# A helical minibinder against a phosphohistidine phosphatase

The starting design is a 67-residue minibinder that rests its first and third helices on a largely loop-built surface of its target, a phosphohistidine phosphatase from Actinomycetota. Every structure and every effect of a substitution here is computed, not measured.

Target: MADPISPIRTLLLMRHAKSDYPDGVADHDRPLAARGIREAGLAGDWIRANIAAVDAVLCSTATRTRQTLERTGIDAPVQFAERIYDARPGTVIDEINGVSSRFGTDPSTVLLIGHEPAMSAVALGLADGSNPTAAASISLKFPTSAIAVLRVNSSWDQLALGGATLVRFHVPR

Starting design: MSRLGQAQSTAEFIAFSNELKKSREGAEEFKRFARENAARLFETNPSIYRIMREMAEDFVEQFGISL

Structure prediction before any mutation:
Amino acid sequence: MADPISPIRTLLLMRHAKSDYPDGVADHDRPLAARGIREAGLAGDWIRANIAAVDAVLCSTATRTRQTLERTGIDAPVQFAERIYDARPGTVIDEINGVSSRFGTDPSTVLLIGHEPAMSAVALGLADGSNPTAAASISLKFPTSAIAVLRVNSSWDQLALGGATLVRFHVPR
Amino acid sequence: MSRLGQAQSTAEFIAFSNELKKSREGAEEFKRFARENAARLFETNPSIYRIMREMAEDFVEQFGISL
Repeated sequence: MADPISPIRTLLLMRHAKSDYPDGVADHDRPLAARGIREAGLAGDWIRANIAAVDAVLCSTATRTRQTLERTGIDAPVQFAERIYDARPGTVIDEINGVSSRFGTDPSTVLLIGHEPAMSAVALGLADGSNPTAAASISLKFPTSAIAVLRVNSSWDQLALGGATLVRFHVPR
Repeated sequence: MSRLGQAQSTAEFIAFSNELKKSREGAEEFKRFARENAARLFETNPSIYRIMREMAEDFVEQFGISL
């Protein structure tokens, strides 16, 4: 048990909370619905209760992802990335690979707030296969406000397919 | 062709879809549109495809239909 000095790196992948569809508002600018405001708050509570403090946030530029972050109550440095808004999974992984350089630190716990289908694809693609139950749940549906928790087995810049342990998949009620 | 196929922006697609949310008949029209156009939109207009899939979640919840 006298073990490794390797830093623990945790990645939280969160799909934005439930959003509204007001007439005359483009998709990028859609706000949260009332249910989404409540559930984003529940997600923030869960993170504070179950996860070490978030110390870096990557967030899509969409209004609904910005509002999701706000309603979680998470107080951490944030970088807003337009590339996450309509991202392919590879683009999301590239953003994660750059997190240490982008923040000028080596964060321990990174929260990324993005969109489907990329949240599912990234979570399943990074997973090393050691938690088939959580992977099956994600494969069925990644609901709004849900969080995939991954332990990263490398430095951020070397995180690649199969390089993380899927620890947990949480759906706030 | 439904008005959904005529939308020229994400805002128009959302507005037309919101009209369809007002009735079960509208929900069935949305379902037909999604079934008939999903493959094409995935390839040619990923933004509209994503919005359509996300709005489908609302139609399922409101009307109990599946896509």

From binder helix 1, T10, I14 and N18 meet the target's Y21, D23, D27 and R30. On helix 3, S47 hydrogen-bonds to target D86, R50 pairs with target D27 and D86, and I51 and M55 lie against target D27 and Y21, respectively. The binder's E54, E57, D58 and E61 form salt bridges with the target's R30, R15, K18 and R35, in that order.

Each mutant is built on the running best, initially this design, and compared with it. Substitutions always name binder residues.

## Helices 2 and 3

Q: Does E57->M improve binding, or is it a liability?

A: It is predicted to be a severe liability. Binder E57 forms a salt bridge with target R15, whereas the mutant cannot be placed on the target with confidence. Methionine has similar reach but no charge, suggesting that the charge pair helps anchor the binder.

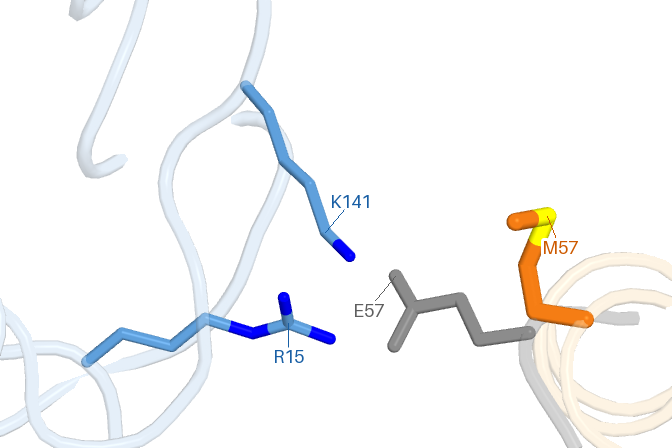
E57->M near target R15 and K141, with the old side chain gray, the new one orange and target residues blue. These views use one predicted model apiece and draw its polar contacts as dashes; the description keeps to bonds found in a majority of the models.

Q: Would R35->E strengthen how the binder grips the target?

A: Yes, the predicted grip strengthens, and this becomes the running best. Neither side chain makes a lasting target contact from this helix 2 position, so contacts do not explain the gain. A more negative binder may suit this arginine-rich site.

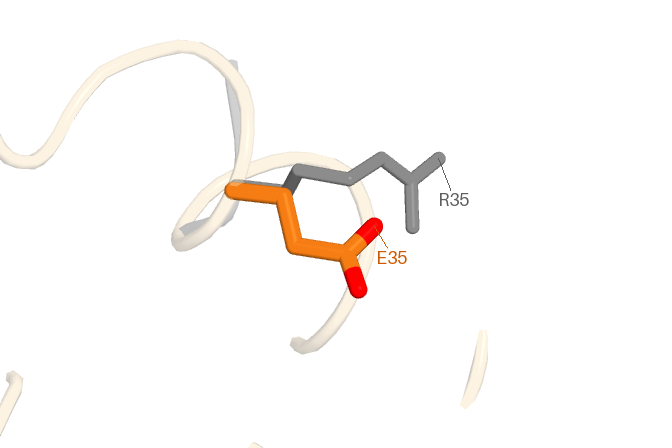
R35->E, with no target residue near enough to draw.

Q: What does R50->S do to the interaction?

A: It greatly loosens the predicted interaction. Binder R50 bridges target D27 and D86 and both packs against and hydrogen-bonds to target Y85, though it sits near the like charge of target R64. Serine only grazes target D86 and E116. Some packing appears elsewhere, but apparently too little to compensate.

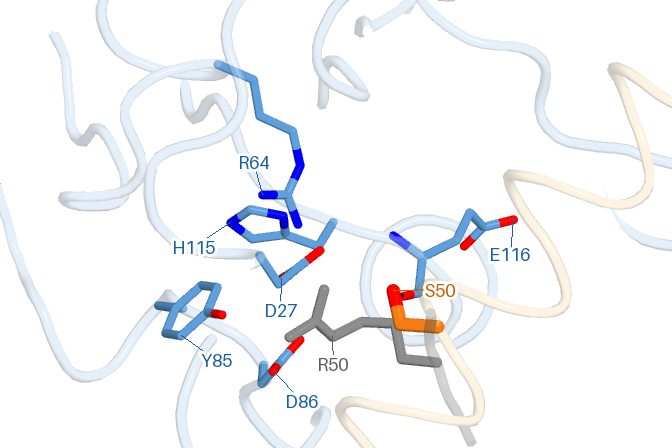
R50->S among target D27, R64, Y85 and D86.

Q: How does P46->Y/R50->S look for binding?

A: Promising: predicted binding improves, giving a new running best. Binder P46 has no persistent contact, but tyrosine spreads across target D86, A87, R88 and P117. Two hydrogen bonds also appear, from the binder's F42 backbone to target R88 and from binder E54 to target Y21. S50 still contributes little contact. Since R50->S alone fares so badly, the recovery points to tyrosine, although we cannot tell whether it needs serine beside it.

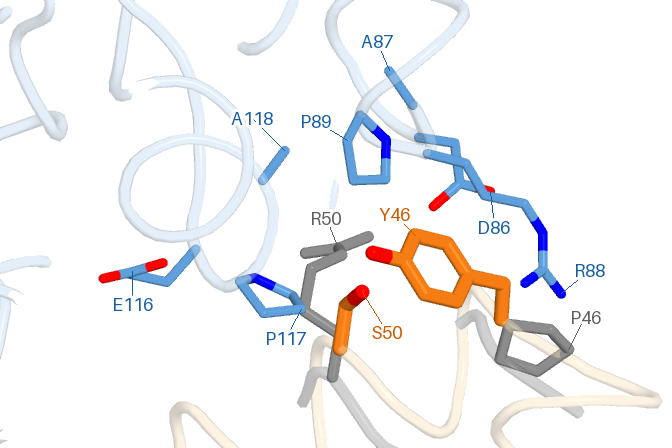
P46->Y/R50->S beside target D86, A87, R88 and P117.

## Position 51 and the target's D27 loop

Q: What is the expected effect of I51->F on binding?

A: It is expected to diminish binding sharply. Isoleucine rests on target D27, while phenylalanine lies against target Y21 and R30 instead. Target Y21 also exchanges its hydrogen bond with binder E54 for one with D58. The ring may be too bulky for the original fit.

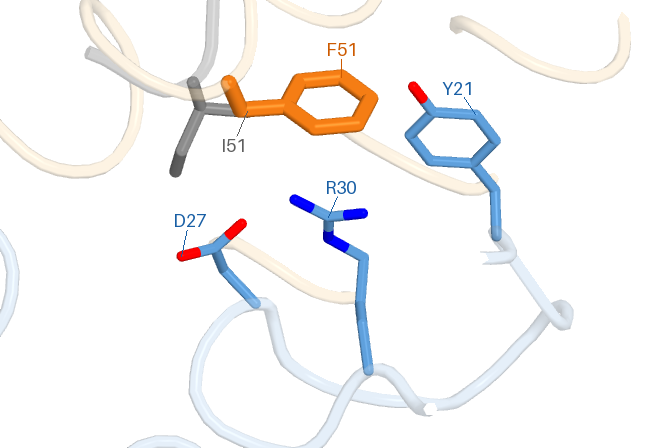
I51->F with target Y21, D27 and R30.

Q: Is binding preserved in the I51->L mutant?

A: Preserved and improved, by prediction, so leucine joins the running best. It packs on target D27 as isoleucine does, while binder Y46 loses touch with target A87 and binder E54 loses its bond to target Y21. Those changes do not explain a gain. Leucine's shape, or its greater preference for helices, may be responsible.

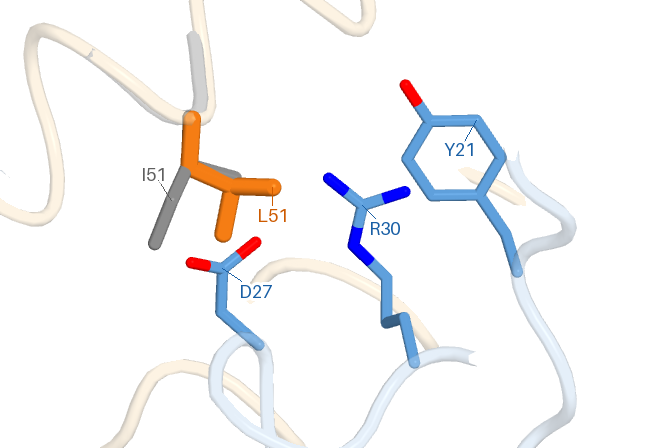
I51->L with target Y21, D27 and R30.

## Along helix 3 and its neighbours

Q: Does D58->N help binding, or is it a liability?

A: It is a predicted liability. Aspartate forms a salt bridge with target K18, but the similarly sized, neutral asparagine only brushes target K18 and Y21. Binder E61 picks up the lysine, seemingly without making up the loss.

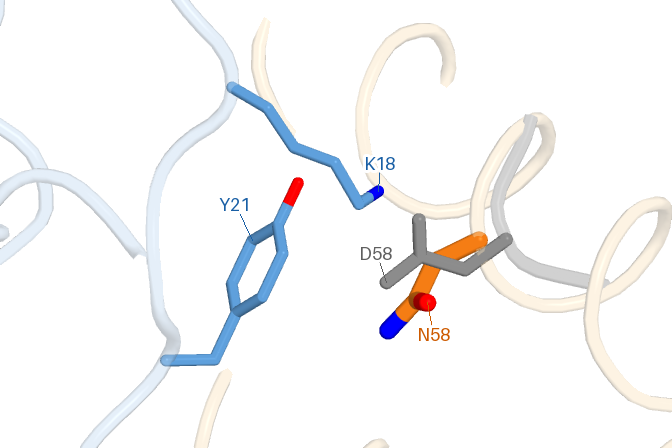
D58->N near target K18 and Y21.

Q: Would R53->E strengthen the grip?

A: No, the modelled grip weakens. Arginine just reaches target P117, and glutamate has no consistent contact. So small a difference explains little, though repulsion from nearby target E116 is possible. Extra negative charge is not favored everywhere.

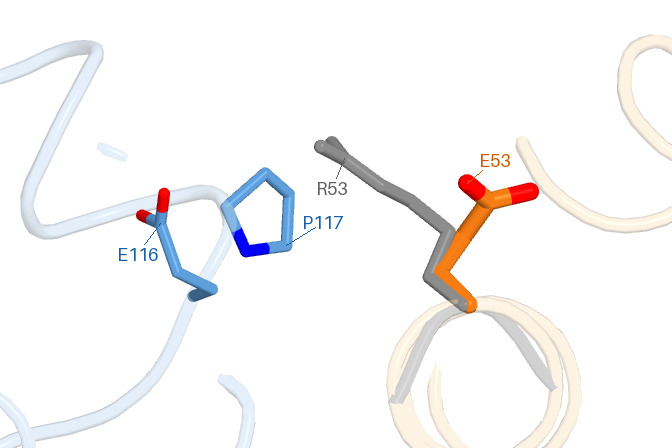
R53->E near target E116 and P117.

Q: What does S50->A do to the interaction?

A: Nothing notable; the predicted interaction holds, and the running best keeps serine. Both side chains skim target E116 and P117, and only serine brushes target D86. With binder Y46 present, the hydroxyl seems dispensable.

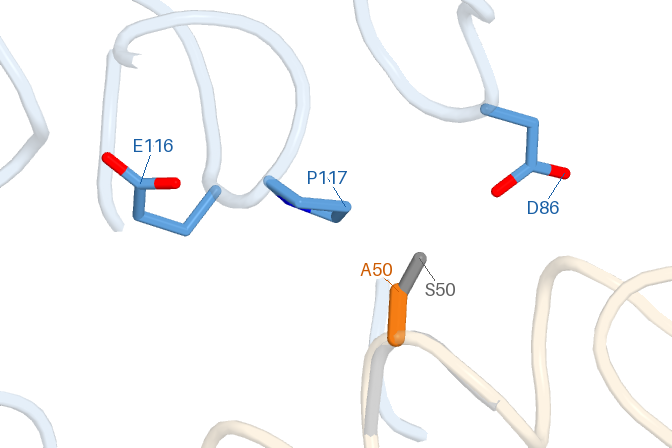
S50->A near target D86, E116 and P117.

Q: How does F42->G look for binding?

A: Poor; predicted binding deteriorates. This helix 2 position hydrogen-bonds to target R88 through its backbone, and glycine keeps that bond, so the contacts leave the loss unexplained. Removing the ring and freeing the backbone may unsettle the binder itself.

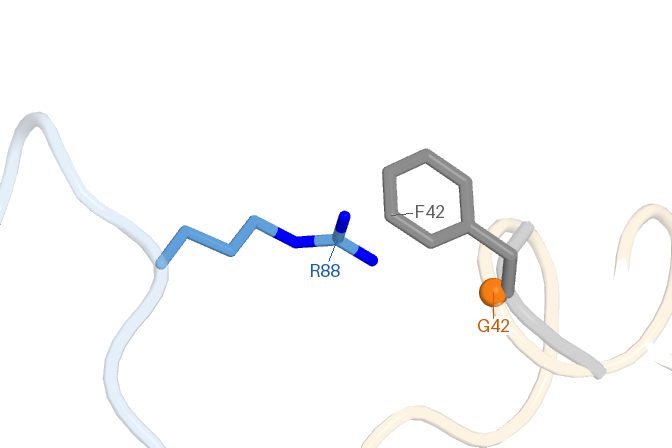
F42->G beside target R88.

Q: What effect should we expect from E54->K?

A: A large drop in binding is expected. In the running best, glutamate pairs with target R30 and R64, despite lying near the negative target D27. Lysine gains a salt bridge to target D86 and a backbone hydrogen bond with target Y21, but puts positive charge beside both arginines. Turning two attractions into repulsions probably outweighs the gains.

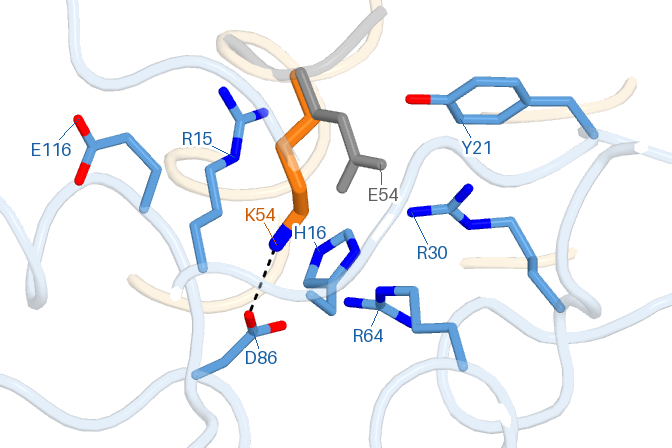
E54->K among target Y21, R30, R64 and D86.

Q: Does the N18->Q/E54->D mutant preserve binding?

A: No, predicted binding is reduced. On binder helix 1, N18 hydrogen-bonds to target D23 and the backbone of target Y21, whereas the longer glutamine merely packs on Y21. Aspartate at 54 keeps both arginine bridges and adds target R15. The lost hydrogen bonds are a plausible cause, but neither substitution is tested alone.

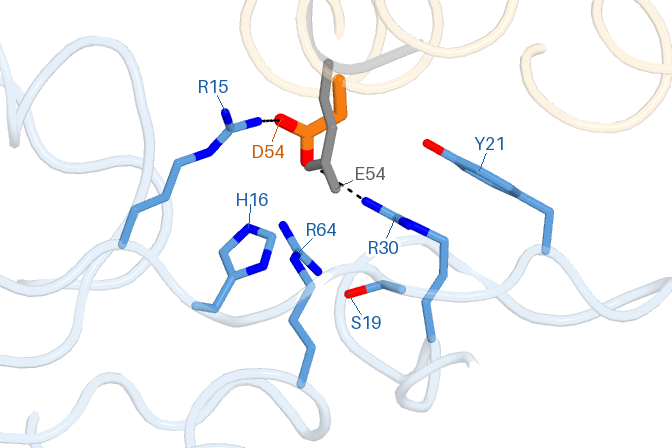
E54->D among target R15, R30 and R64.

Q: Is L51->G an improvement or a liability?

A: A severe liability, as predicted. Leucine packs on target D27, and with glycine no reliable bound arrangement emerges. Glycine removes that packing and tends to destabilize helices. Together with the phenylalanine mutant, this suggests the position wants a medium-sized aliphatic side chain.

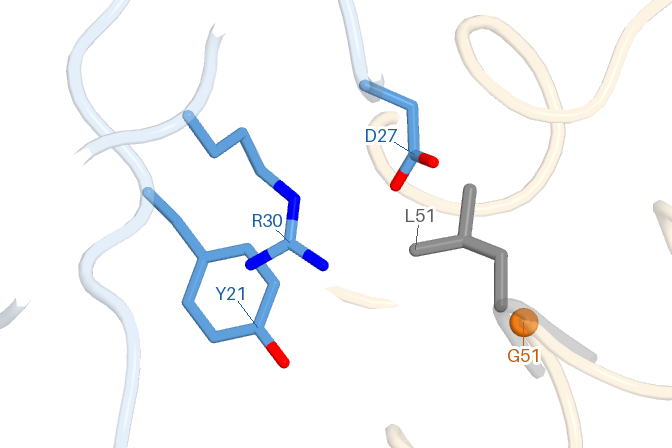
L51->G with target Y21, D27 and R30.

## Around the target's D86 to R88 loop

Q: Would E43->R tighten the binder's hold?

A: No, predicted binding stays roughly where it was, and glutamate remains. Either side chain only grazes target R88 from helix 2, probably too lightly for charge to matter.

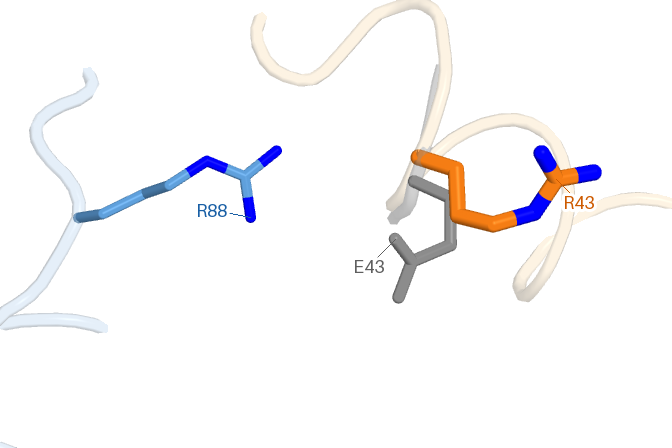
E43->R near target R88.

Q: What does Y46->V do to the interaction?

A: It loosens the predicted interaction. Tyrosine covers target D86, R88 and P117, while valine scarcely reaches D86. The binder's F42 backbone also loses its bond to target R88. Hydrophobicity alone seems insufficient without the ring's reach and breadth.

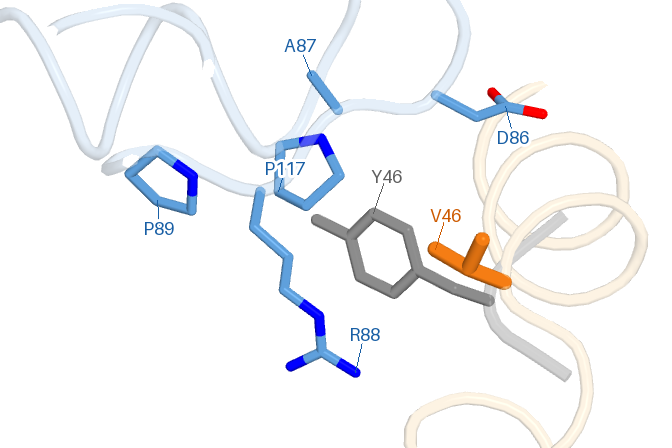
Y46->V beside target D86, R88 and P117.

Q: How does F42->Y/S47->H look for binding?

A: Unremarkable, with predicted binding about unchanged, so neither is kept. Binder Y42 retains the backbone bond to target R88. Binder H47 keeps serine's hydrogen bond to target D86 and adds packing on target Y85 and D86. The pair is tolerated, but the extra contact brings no clear net benefit.

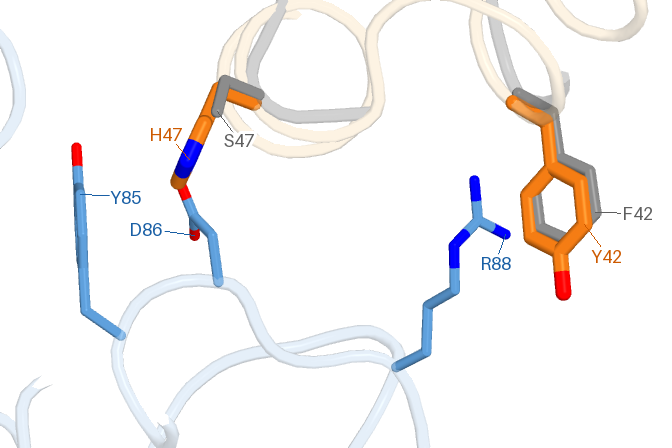
F42->Y/S47->H with target Y85, D86 and R88.

## What the target wants

The overall best carries R35->E/P46->Y/R50->S/I51->L. Its predicted binding is far better than the starting design's, with a confidently modelled interface.

Final design: MSRLGQAQSTAEFIAFSNELKKSREGAEEFKRFAEENAARLFETNYSIYSLMREMAEDFVEQFGISL

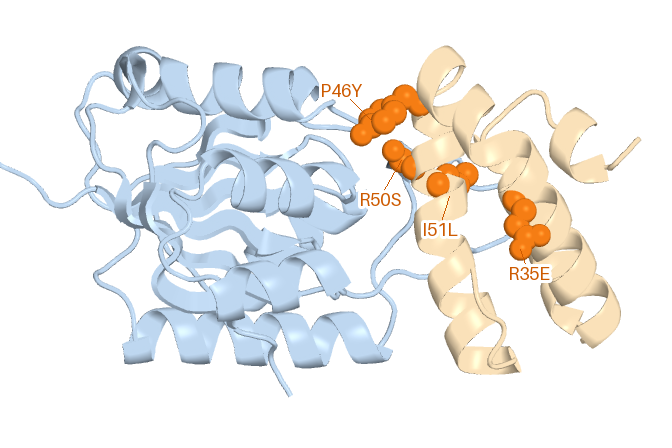
The final complex, with the target pale blue, the binder pale orange and side chains that differ from the start as orange spheres.

The predictions favor acidic side chains at binder positions 54, 57 and 58, facing the target's R30 and R64, R15, and K18, respectively. They favor a broad aromatic at binder 46 across target D86, R88 and P117, and leucine at binder 51 against target D27. Binder 50 can be small when that tyrosine is present. Glutamate beats arginine at binder 35, for reasons the contacts leave open, while binder 43 accepts either charge.

Binder N18 seems worth keeping for its hydrogen bonds, though the evidence comes from a double mutant. The binder's T10, I14, M55 and E61 also contact the target but go untested.

On the binder, the predictions argue against neutralizing 57 or 58, positive charge at 54, glutamate at 53, glycine at 42 or 51, phenylalanine at 51, valine at 46, and giving up R50 without the support of Y46.